Antibody variants against a bacterial cupin domain

The starting design is an antibody Fv, with a heavy chain (HC) and a light chain (LC), modelled against the strands and adjoining loops of an (S)-ureidoglycine aminohydrolase cupin domain-containing protein from Actinomycetota. All structures and binding effects here come from computation, not measurement.

Target sequence: MAVHGVEIWVDGANSAGIWQVSPGPSYFRQDENEVIYVLSGRMTVTPDGGEPLDVGAGDIAVFPLGWAGSWVIHETLRKVYITFG

Starting design: VH: QVQLVESGGGVVRPGRSLRLSCAASGFIFSFTDMNWVRQAPGKGLEWVAYISDDGSEKYYRDSVKGRFTISRDDSKNTLYLQMNSLRTEDTAVYYCARSVGSYKKQQLGPDILDVWGLGTTVTVSS VL: DIVMTQSPLSLSVTPGEPASISCRSSQSLVNSNGYTVLDWYLQKPGHSPQLLIYLVSKRLSGVPDRFSGSGSGTEYTLKISRVEAEDVGVYYCMQGLQHPYTFGQGTKLEIK

Folding the sequences together gives this model.
Amino acid sequence: MAVHGVEIWVDGANSAGIWQVSPGPSYFRQDENEVIYVLSGRMTVTPDGGEPLDVGAGDIAVFPLGWAGSWVIHETLRKVYITFG
Amino acid sequence: QVQLVESGGGVVRPGRSLRLSCAASGFIFSFTDMNWVRQAPGKGLEWVAYISDDGSEKYYRDSVKGRFTISRDDSKNTLYLQMNSLRTEDTAVYYCARSVGSYKKQQLGPDILDVWGLGTTVTVSS
Amino acid sequence: DIVMTQSPLSLSVTPGEPASISCRSSQSLVNSNGYTVLDWYLQKPGHSPQLLIYLVSKRLSGVPDRFSGSGSGTEYTLKISRVEAEDVGVYYCMQGLQHPYTFGQGTKLEIK
């Protein structure tokens, strides 16, 4: 997966920006709280112990600190993100 | 929820073989790297082997290289450790553990062993 | 191989008192991206190991804030500000910088 982003604002642990990733699977654990708004693209998000959810343009998704699971990017995904904590 | 359960341990004589299994549930197994870690009776933890999510990379500690083979079957959500030419020093509880990276600042960090199985006991004695 | 050396190997603590466990690595644990790949595990009696602290100082979700990690270079410390009965077990540091991953010898924590 290719990743590209622009960090627009940072204040200590808090940040906001734009981020983009090419298609592909990933699996990770969140080391911060993150809220996203998807500008374009589409993915399937599957939390540990949970059901897959489709996420695409116009959607808001929340990944709390300690969230673990997968993102499968189907179409290049571009998001606004806000991180804190 | 997220669970790893090992099986296949037992008591065998030196020179024999065993195959350990680790059944995974509650997460997408095929997207994660996996490890075996062992603990001899009354001793500390010792990493044994690693396999990447797609199976293309495998690493072993020197003392088991050539004797042990790590593998995975993603269709069965199962990790394996084939242990050949067993020795008394291989006596241990064997744990499987998954690797995931921590995600921060829009980047994936180094792997951590965040979920461990229950362990299965291997005893090699004459 | 990177050698991880813990001290003390055994620690007996009165409930409510602090505890400190040291871990020394035979080389720097900093990777090419600037992460220090040093993690701490607890193995409670009769249980499998569980991750407590990763990347020197990050607590895993659900780990009480009385646990803290610090250090840099080759010297690392796990502290428990007020030891409780549930903290009993063996603590291990681990380097994940390179294969083979290696653990310290373990530090057994007991209640007086």
């Amino acid at each position: 997966m290719a990743v590209h982003g622009v960090e627009i604002w940072v204040d200590g642990a808090n940040s906001a920006g734009i981020w983009q990733v090419s298609p592909g699977p990933s699996y990770f654990r969140q080391d911060e709280n993150e809220v996203i708004y998807v500008l374009s693209g589409r993915m399937t998000v599957t939390p540990d112990g949970g059901e897959p959810l489709d996420v695409g343009a116009g959607d808001i998704a929340v990944f709390p600190l300690g969230w673990a699971g997968s993102w499968v990017i189907h179409e290049t995904l571009r998001k606004v993100y806000i991180t804190f904590g | 929820q997220v669970q790893l359960v090992e099986s296949g341990g037992g008591v065998v004589r030196p020179g024999r073989s065993l195959r350990l299994s680790c059944a995974a549930s509650g997460f997408i197994f095929s997207f994660t790297d996996m490890n075996w870690v062992r603990q001899a009776p009354g001793k500390g933890l010792e990493w044994v082997a690693y396999i990447s999510d797609d199976g293309s990379e495998k690493y072993y500690r020197d003392s088991v290289k050539g004797r042990f083979t790590i593998s995975r079957d993603d269709s069965k959500n199962t990790l394996y450790l084939q242990m050949n030419s067993l020795r008394t020093e291989d006596t241990a509880v064997y744990y499987c553990a998954r690797s995931v990276g921590s995600y921060k600042k829009q980047q994936l960090g180094p792997d951590i062993l965040d979920v461990w199985g229950l362990g299965t006991t291997v005893t090699v004695s004459s | 191989d990177i050698v991880m050396t813990q001290s003390p190997l055994s620690l007996s603590v009165t409930p409510g008192e602090p505890a400190s466990i040291s871990c020394r690595s035979s080389q720097s644990l900093v990777n090419s991206n600037g992460y220090t790949v040093l993690d701490w595990y607890l193995q409670k009696p009769g249980h499998s190991p569980q991750l407590l602290i990763y990347l020197v100082s990050k607590r895993l979700s659900g780990v009480p804030d009385r646990f803290s990690g610090s250090g840099s270079g080759t010297e690392y410390t796990l502290k428990i500000s007020r030891v409780e009965a549930e903290d009993v077990g063996v603590y291990y540091c681990m380097q994940g910088l390179q294969h083979p991953y290696t653990f310290g010898q373990g530090t057994k924590l007991e209640i007086k």

Numbering runs sequentially along each chain, without an antibody scheme. CDR-H3 supplies most of the interface, pairing its backbone with target Arg29 and Asp31 and reaching across to target Trp19. CDR-H1 rests around target Tyr27, while CDR-L2 flanks target Arg29 and Asp31.

1. HC Asp114, in CDR-H3, forms a salt bridge with target Arg29. Does mutating aspartate 114 to glycine gain or lose affinity compared with the start? It loses predicted affinity, and the start is retained. The variant cannot be placed reliably, but removing the arginine's charge partner is a plausible cause.

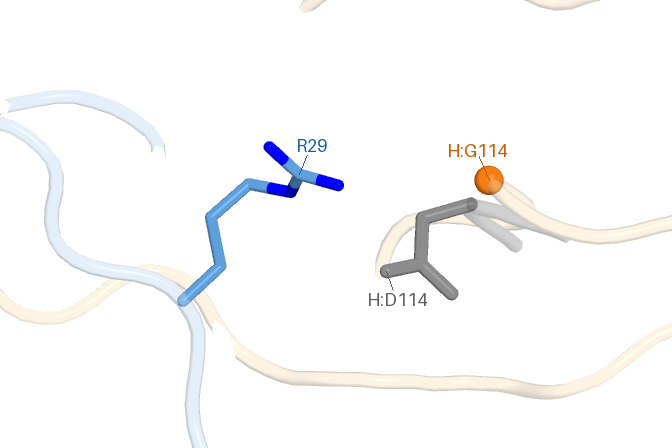
HC aspartate 114 to glycine beside target Arg29, with the old side chain gray, the new one orange and target residues blue. Only one of the repeated predictions is pictured each time, with dashes for its possible hydrogen bonds; the description keeps to bonds found in a majority of the models.

2. HC Gln106, in CDR-H3, lies against target Trp19 and Tyr81 and hydrogen-bonds to target Glu34 and Lys79. Is glutamine 106 to methionine a gain, a loss or neutral? A predicted loss. Its new contacts are uncertain, though methionine lacks the amide that can both donate to a glutamate and accept from a lysine, which probably matters.

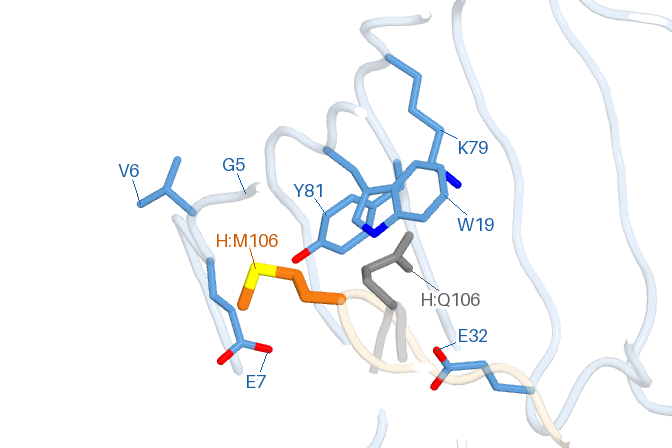
HC glutamine 106 to methionine, with target Trp19, Lys79 and Tyr81.

3. LC Leu60, in CDR-L2, rests against target Arg29. Does leucine 60 to tyrosine make a better, worse or equivalent binder? A worse one, as modelled. No dependable arrangement emerges, so crowding by the larger ring is only a guess.

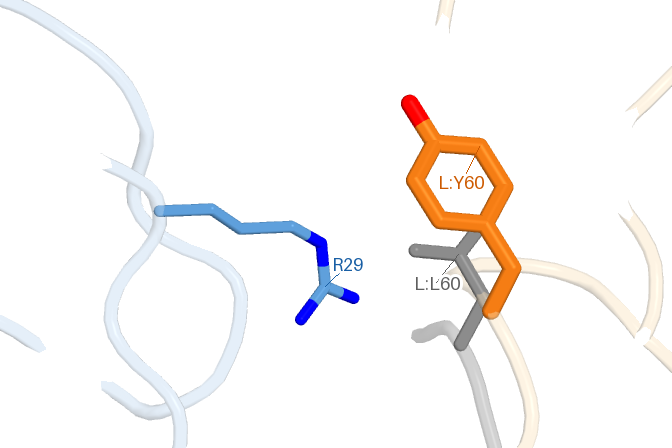
LC leucine 60 to tyrosine, with target Arg29.

4. HC Ser102, in CDR-H3, only grazes target Arg29 and Asp31. Does serine 102 to isoleucine raise or lower affinity? Predicted affinity rises greatly, making this the best design so far. Isoleucine packs against both residues. HC Val100 adds contacts with target Phe28 and Arg29, and HC Lys104 gains a salt bridge to target Asp31 while leaving target Glu32. The branched hydrocarbon probably fills empty space and steadies the loop.

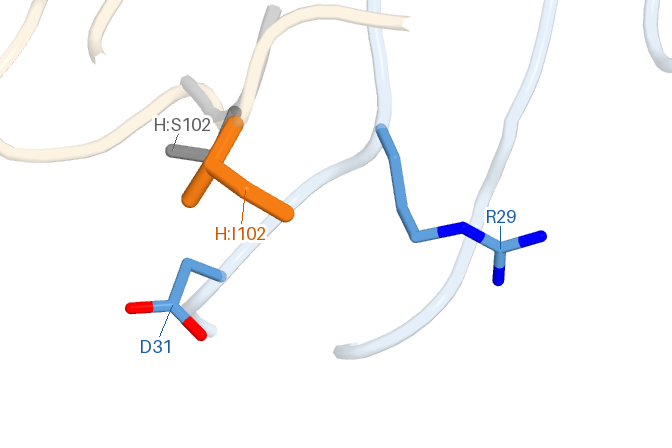
HC serine 102 to isoleucine, with target Arg29 and Asp31.

5. HC Phe31, in CDR-H1, touches target Pro25, Tyr27, Ser70 and Val72. Does phenylalanine 31 to leucine count as a gain, a loss or neutral? A computed gain, and it is carried forward. Leucine keeps only target Pro25 and Tyr27, and HC Val100 gives up its added contacts. A smaller hydrophobic group may fit more comfortably, but the contacts do not explain the improvement.

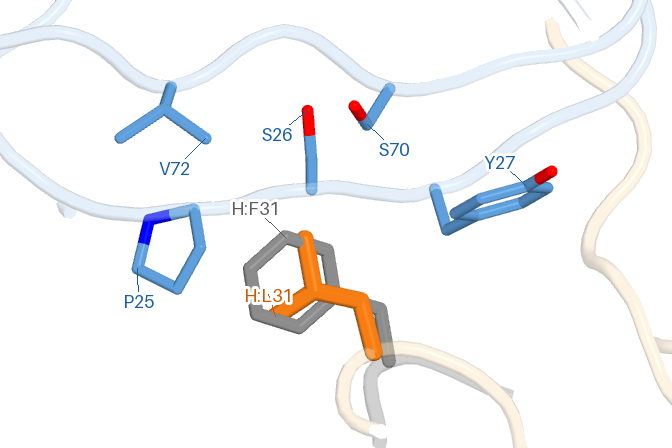
HC phenylalanine 31 to leucine, with target Pro25, Tyr27, Ser70 and Val72.

6. HC Thr32, in CDR-H1, leans on target Tyr27. Is the binder better, worse or equivalent with threonine 32 to glutamine? Far worse, by prediction. Glutamine still touches the tyrosine, and HC Val100 regains target Phe28 and Arg29, so no lost contact accounts for the drop. The longer polar side chain may be hard to accommodate.

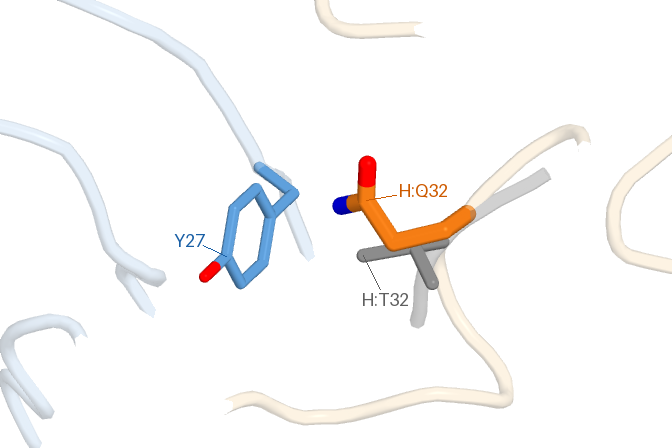
HC threonine 32 to glutamine, with target Tyr27.

7. At the same contact with target Tyr27, does HC threonine 32 to valine gain or lose affinity? Neither; predicted affinity is about the same, and threonine stays. Valine keeps the contact with a similar shape, suggesting that compactness matters more than the hydroxyl.

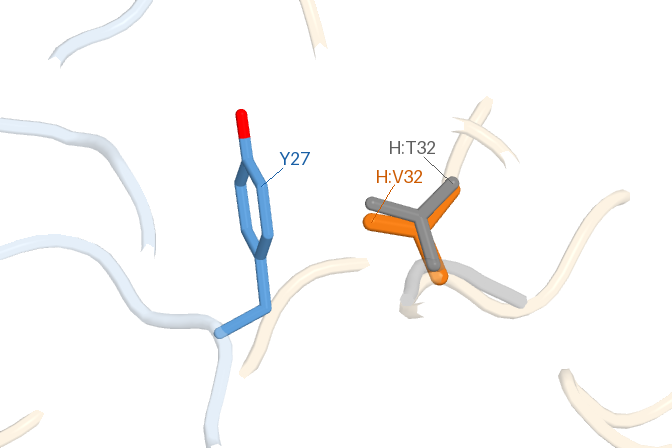
HC threonine 32 to valine, with target Tyr27.

8. LC Ser61, in CDR-L2, just brushes target Leu65 and Gly66. Is serine 61 to methionine a gain, a loss or neutral? Neutral in the prediction, so serine remains. Methionine makes equally faint contact, probably because the position lies at the rim of the interface.

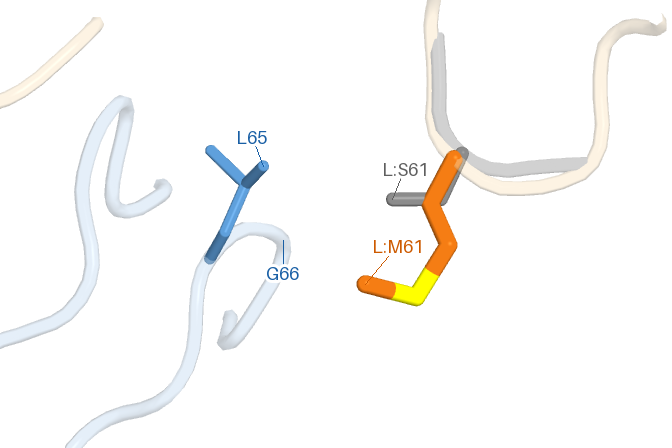
LC serine 61 to methionine, with target Leu65 and Gly66.

9. HC Gln106 bonds to target Glu34 and Lys79 beside target Trp19 and Tyr81. Does glutamine 106 to valine give a better, worse or equivalent binder? A worse predicted binder. Valine retains only the tryptophan contact. It is shorter and has no hydrogen-bonding side chain, which likely explains the loss.

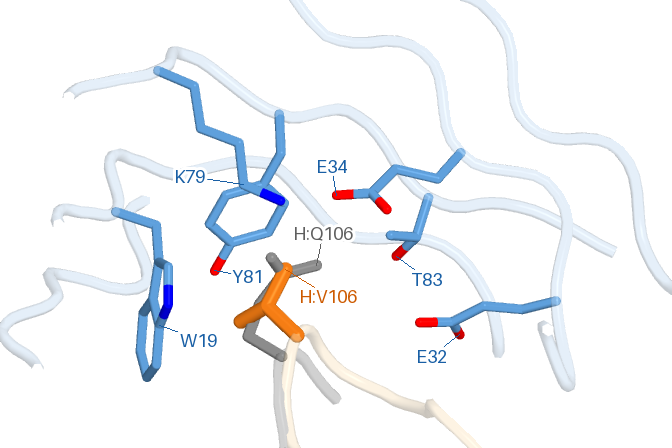
HC glutamine 106 to valine, with target Trp19, Glu34, Lys79 and Tyr81.

10. HC Tyr103, in CDR-H3, lies against target Phe28 and Gln30 and pairs its backbone with target Arg29 and Asp31. Does tyrosine 103 to asparagine raise or lower affinity? Neither; computed affinity holds, and tyrosine stays. Asparagine keeps the backbone bonds and the phenylalanine contact, and hydrogen-bonds to target Gln30, perhaps compensating for the missing ring.

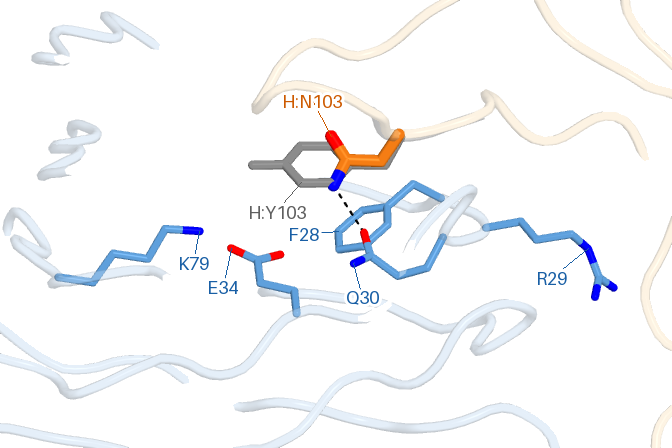
HC tyrosine 103 to asparagine, with target Phe28, Arg29 and Gln30.

11. HC Leu31 sits against target Pro25 and Tyr27. Is leucine 31 to lysine a gain, a loss or neutral? A large predicted loss. Lysine touches the same residues, so the likely cost is drawing a charged group away from water onto a largely nonpolar patch.

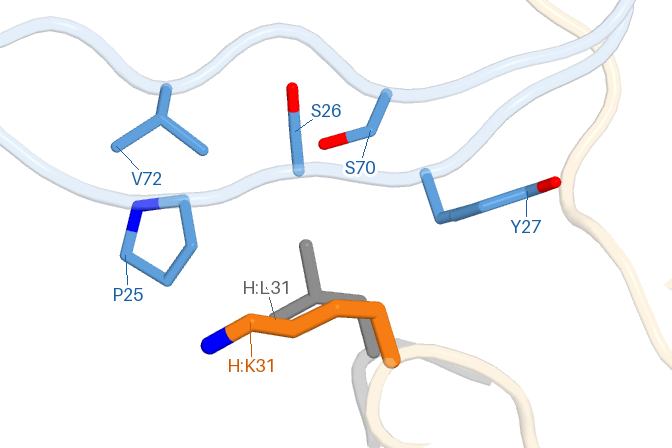
HC leucine 31 to lysine, with target Pro25 and Tyr27.

12. HC Gln106 has aromatic neighbours in target Trp19 and Tyr81, and polar partners in target Glu34 and Lys79. Is the binder better, worse or equivalent with glutamine 106 to phenylalanine? Worse, as computed. The ring meets target Val3, Trp19 and Lys79, but the hydrogen bonds vanish. HC Lys104 shifts from target Asp31 to Glu32, and HC Lys105 forms a salt bridge with target Glu7. These contacts apparently cannot replace the amide's.

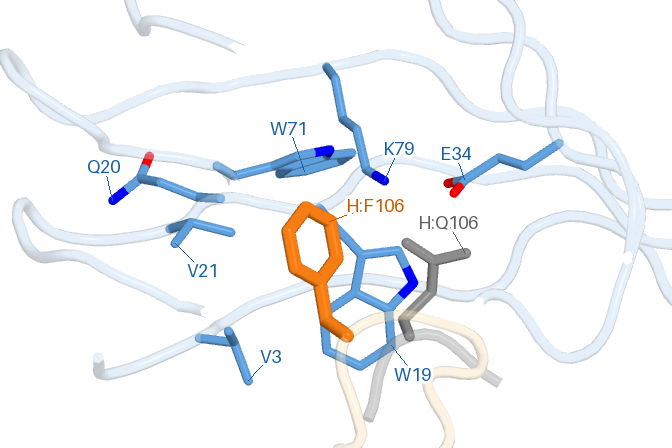
HC glutamine 106 to phenylalanine, with target Val3, Trp19, Glu34 and Lys79.

13. HC Val100, in CDR-H3, rests on target Tyr27. Does valine 100 to threonine gain or lose affinity? It loses modelled affinity. Threonine touches target Tyr27, Phe28 and Arg29, and HC Arg98 adds packing against that tyrosine. Despite the wider contact, partly burying a hydroxyl with no evident partner may be costly.

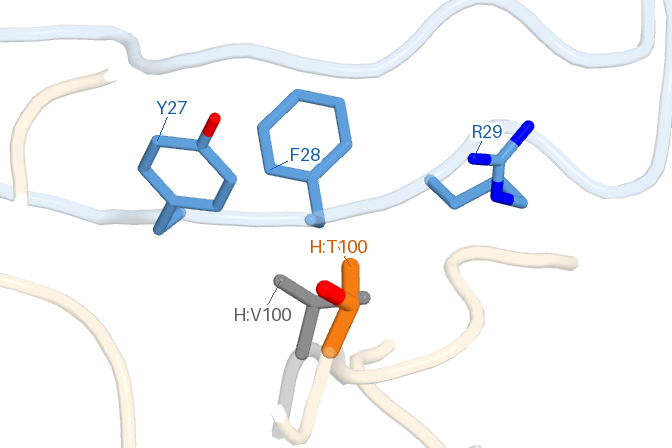
HC valine 100 to threonine, with target Tyr27, Phe28 and Arg29.

14. HC Gly101, in CDR-H3, shares a backbone hydrogen bond with target Arg29. Is glycine 101 to proline a gain, a loss or neutral? A predicted gain, and the variant becomes the best design so far. Proline keeps the bond and settles against target Tyr27 and Phe28, although HC Ile102 loses contact with target Arg29. The ring probably helps by adding nonpolar surface and stiffening the loop, while its carbonyl can still accept a hydrogen bond.

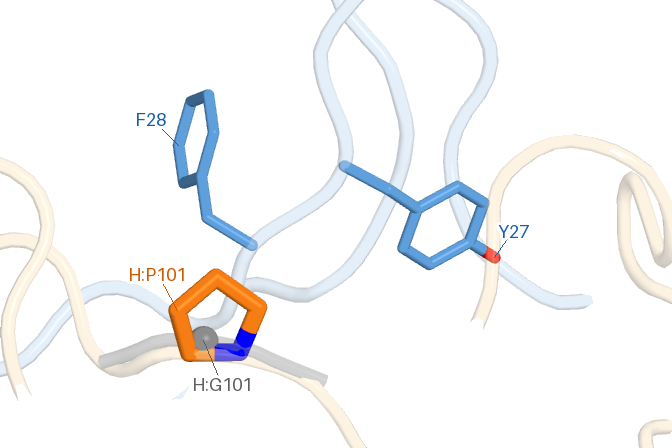
HC glycine 101 to proline, with target Tyr27 and Phe28.

15. With that proline in place, HC Tyr103 still contacts target Phe28 and Gln30 and bonds to the target backbone. Does tyrosine 103 to asparagine now make a better, worse or equivalent binder? An equivalent one, by prediction, and tyrosine is kept. Asparagine again preserves the backbone pairing and bonds to target Gln30. HC Lys104 picks up target Glu32, while HC Gln106 loses a backbone bond to target Trp19. The pairing seems to matter more than the ring.

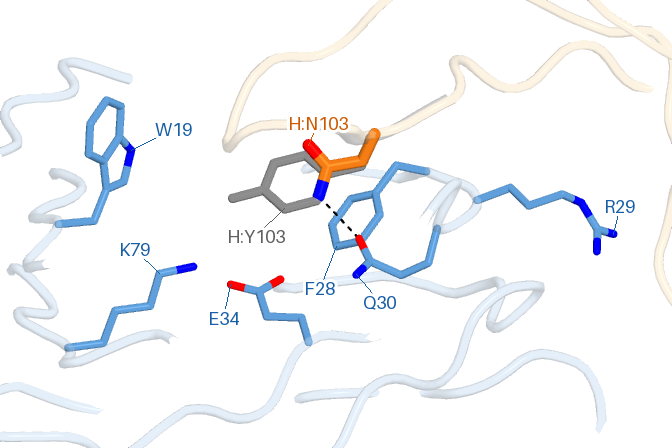
HC tyrosine 103 to asparagine, with target Trp19, Phe28, Arg29 and Gln30.

16. HC Gln106 engages target Trp19, Glu34, Lys79 and Tyr81. Does glutamine 106 to glycine raise or lower affinity? It lowers predicted affinity. Glycine scarcely reaches target Val3 and Trp19. HC Tyr103 bonds to target Lys79, HC Lys105 pairs with target Glu7, and HC Lys104 trades target Asp31 for Glu32. This rearrangement seems unable to make up for the missing side chain.

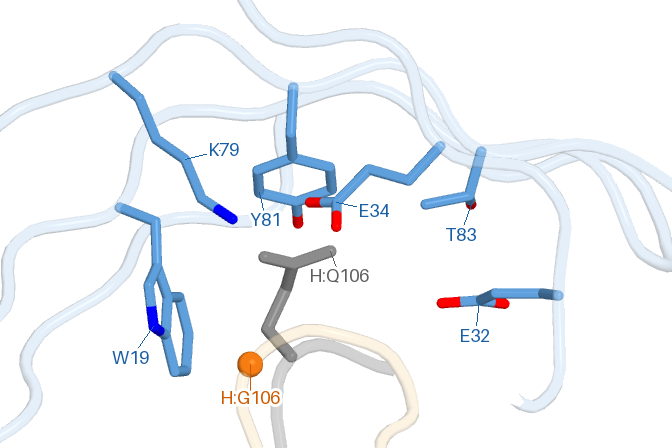
HC glutamine 106 to glycine, with target Trp19, Glu34, Lys79 and Tyr81.

17. HC Lys105, in CDR-H3, hydrogen-bonds through its backbone to target Glu32. Is lysine 105 to glycine a gain, a loss or neutral? Neutral as modelled, so lysine stays. Glycine keeps the bond, which may explain the tolerance, even though HC Lys104 loses its salt bridge to target Asp31.

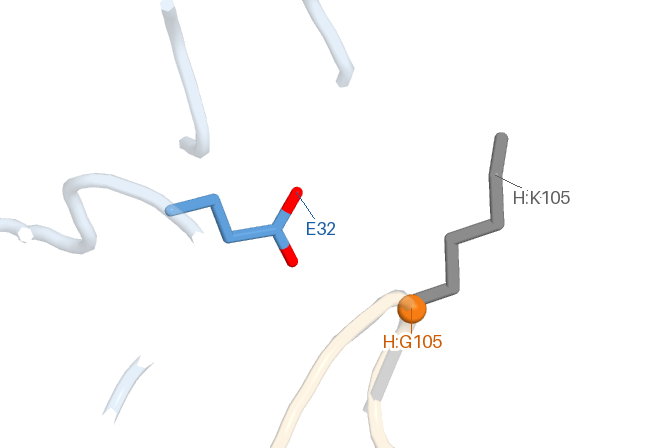
HC lysine 105 to glycine, with target Glu32.

18. HC Ile102 lies against target Asp31. Is the binder better, worse or equivalent with isoleucine 102 to glutamine? It is predicted to be worse. Glutamine keeps that contact, but HC Lys104 loses its salt bridge to the aspartate while touching target Glu32, and HC Gln106 loses its backbone bond to target Trp19. A flexible polar residue may support the loop less well than a branched hydrophobic one.

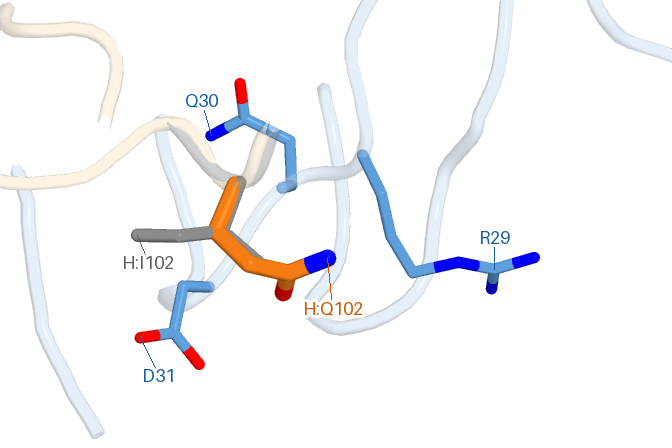
HC isoleucine 102 to glutamine, with target Arg29, Gln30 and Asp31.

The best design overall carries three HC mutations: serine 102 to isoleucine, phenylalanine 31 to leucine and glycine 101 to proline. It is predicted to bind far better than the start, with a confidently modelled interface.

Final design: VH: QVQLVESGGGVVRPGRSLRLSCAASGFIFSLTDMNWVRQAPGKGLEWVAYISDDGSEKYYRDSVKGRFTISRDDSKNTLYLQMNSLRTEDTAVYYCARSVPIYKKQQLGPDILDVWGLGTTVTVSS VL: DIVMTQSPLSLSVTPGEPASISCRSSQSLVNSNGYTVLDWYLQKPGHSPQLLIYLVSKRLSGVPDRFSGSGSGTEYTLKISRVEAEDVGVYYCMQGLQHPYTFGQGTKLEIK

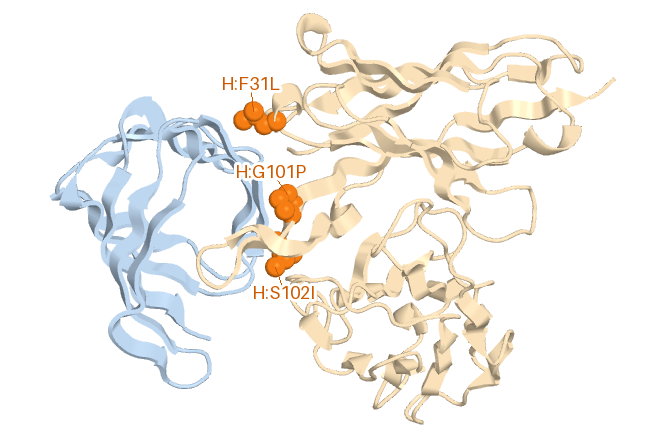
The whole final complex, with the target pale blue, the binder pale orange and side chains that differ from the start as orange spheres.

What does this target want from a binder? The predictions favor a CDR-H3 that pairs its backbone with target Arg29 and Asp31 and covers the surrounding surface with nonpolar side chains: HC Val100, Pro101 and Ile102. Beside target Tyr27, they favor leucine at HC 31 and a compact, branched threonine or valine at HC 32.

Polar side chains are favored where they have specific partners. HC Gln106, bonded to target Glu34 and Lys79, outperforms every replacement tried, and HC Asp114 appears to be valuable opposite target Arg29. There is more latitude where the backbone supplies bonds, with asparagine tolerated at HC 103 and glycine at HC 105, and at the rim, where LC 61 accepts methionine.

The predictions argue most strongly against lysine at HC 31 and glutamine at HC 32. They also disfavor the polar residues tried at HC 100 and 102, and tyrosine at LC 60. Extra contacts alone are a poor guide here, and the favored side chains appear to be those whose shape and polarity match the patch they cover.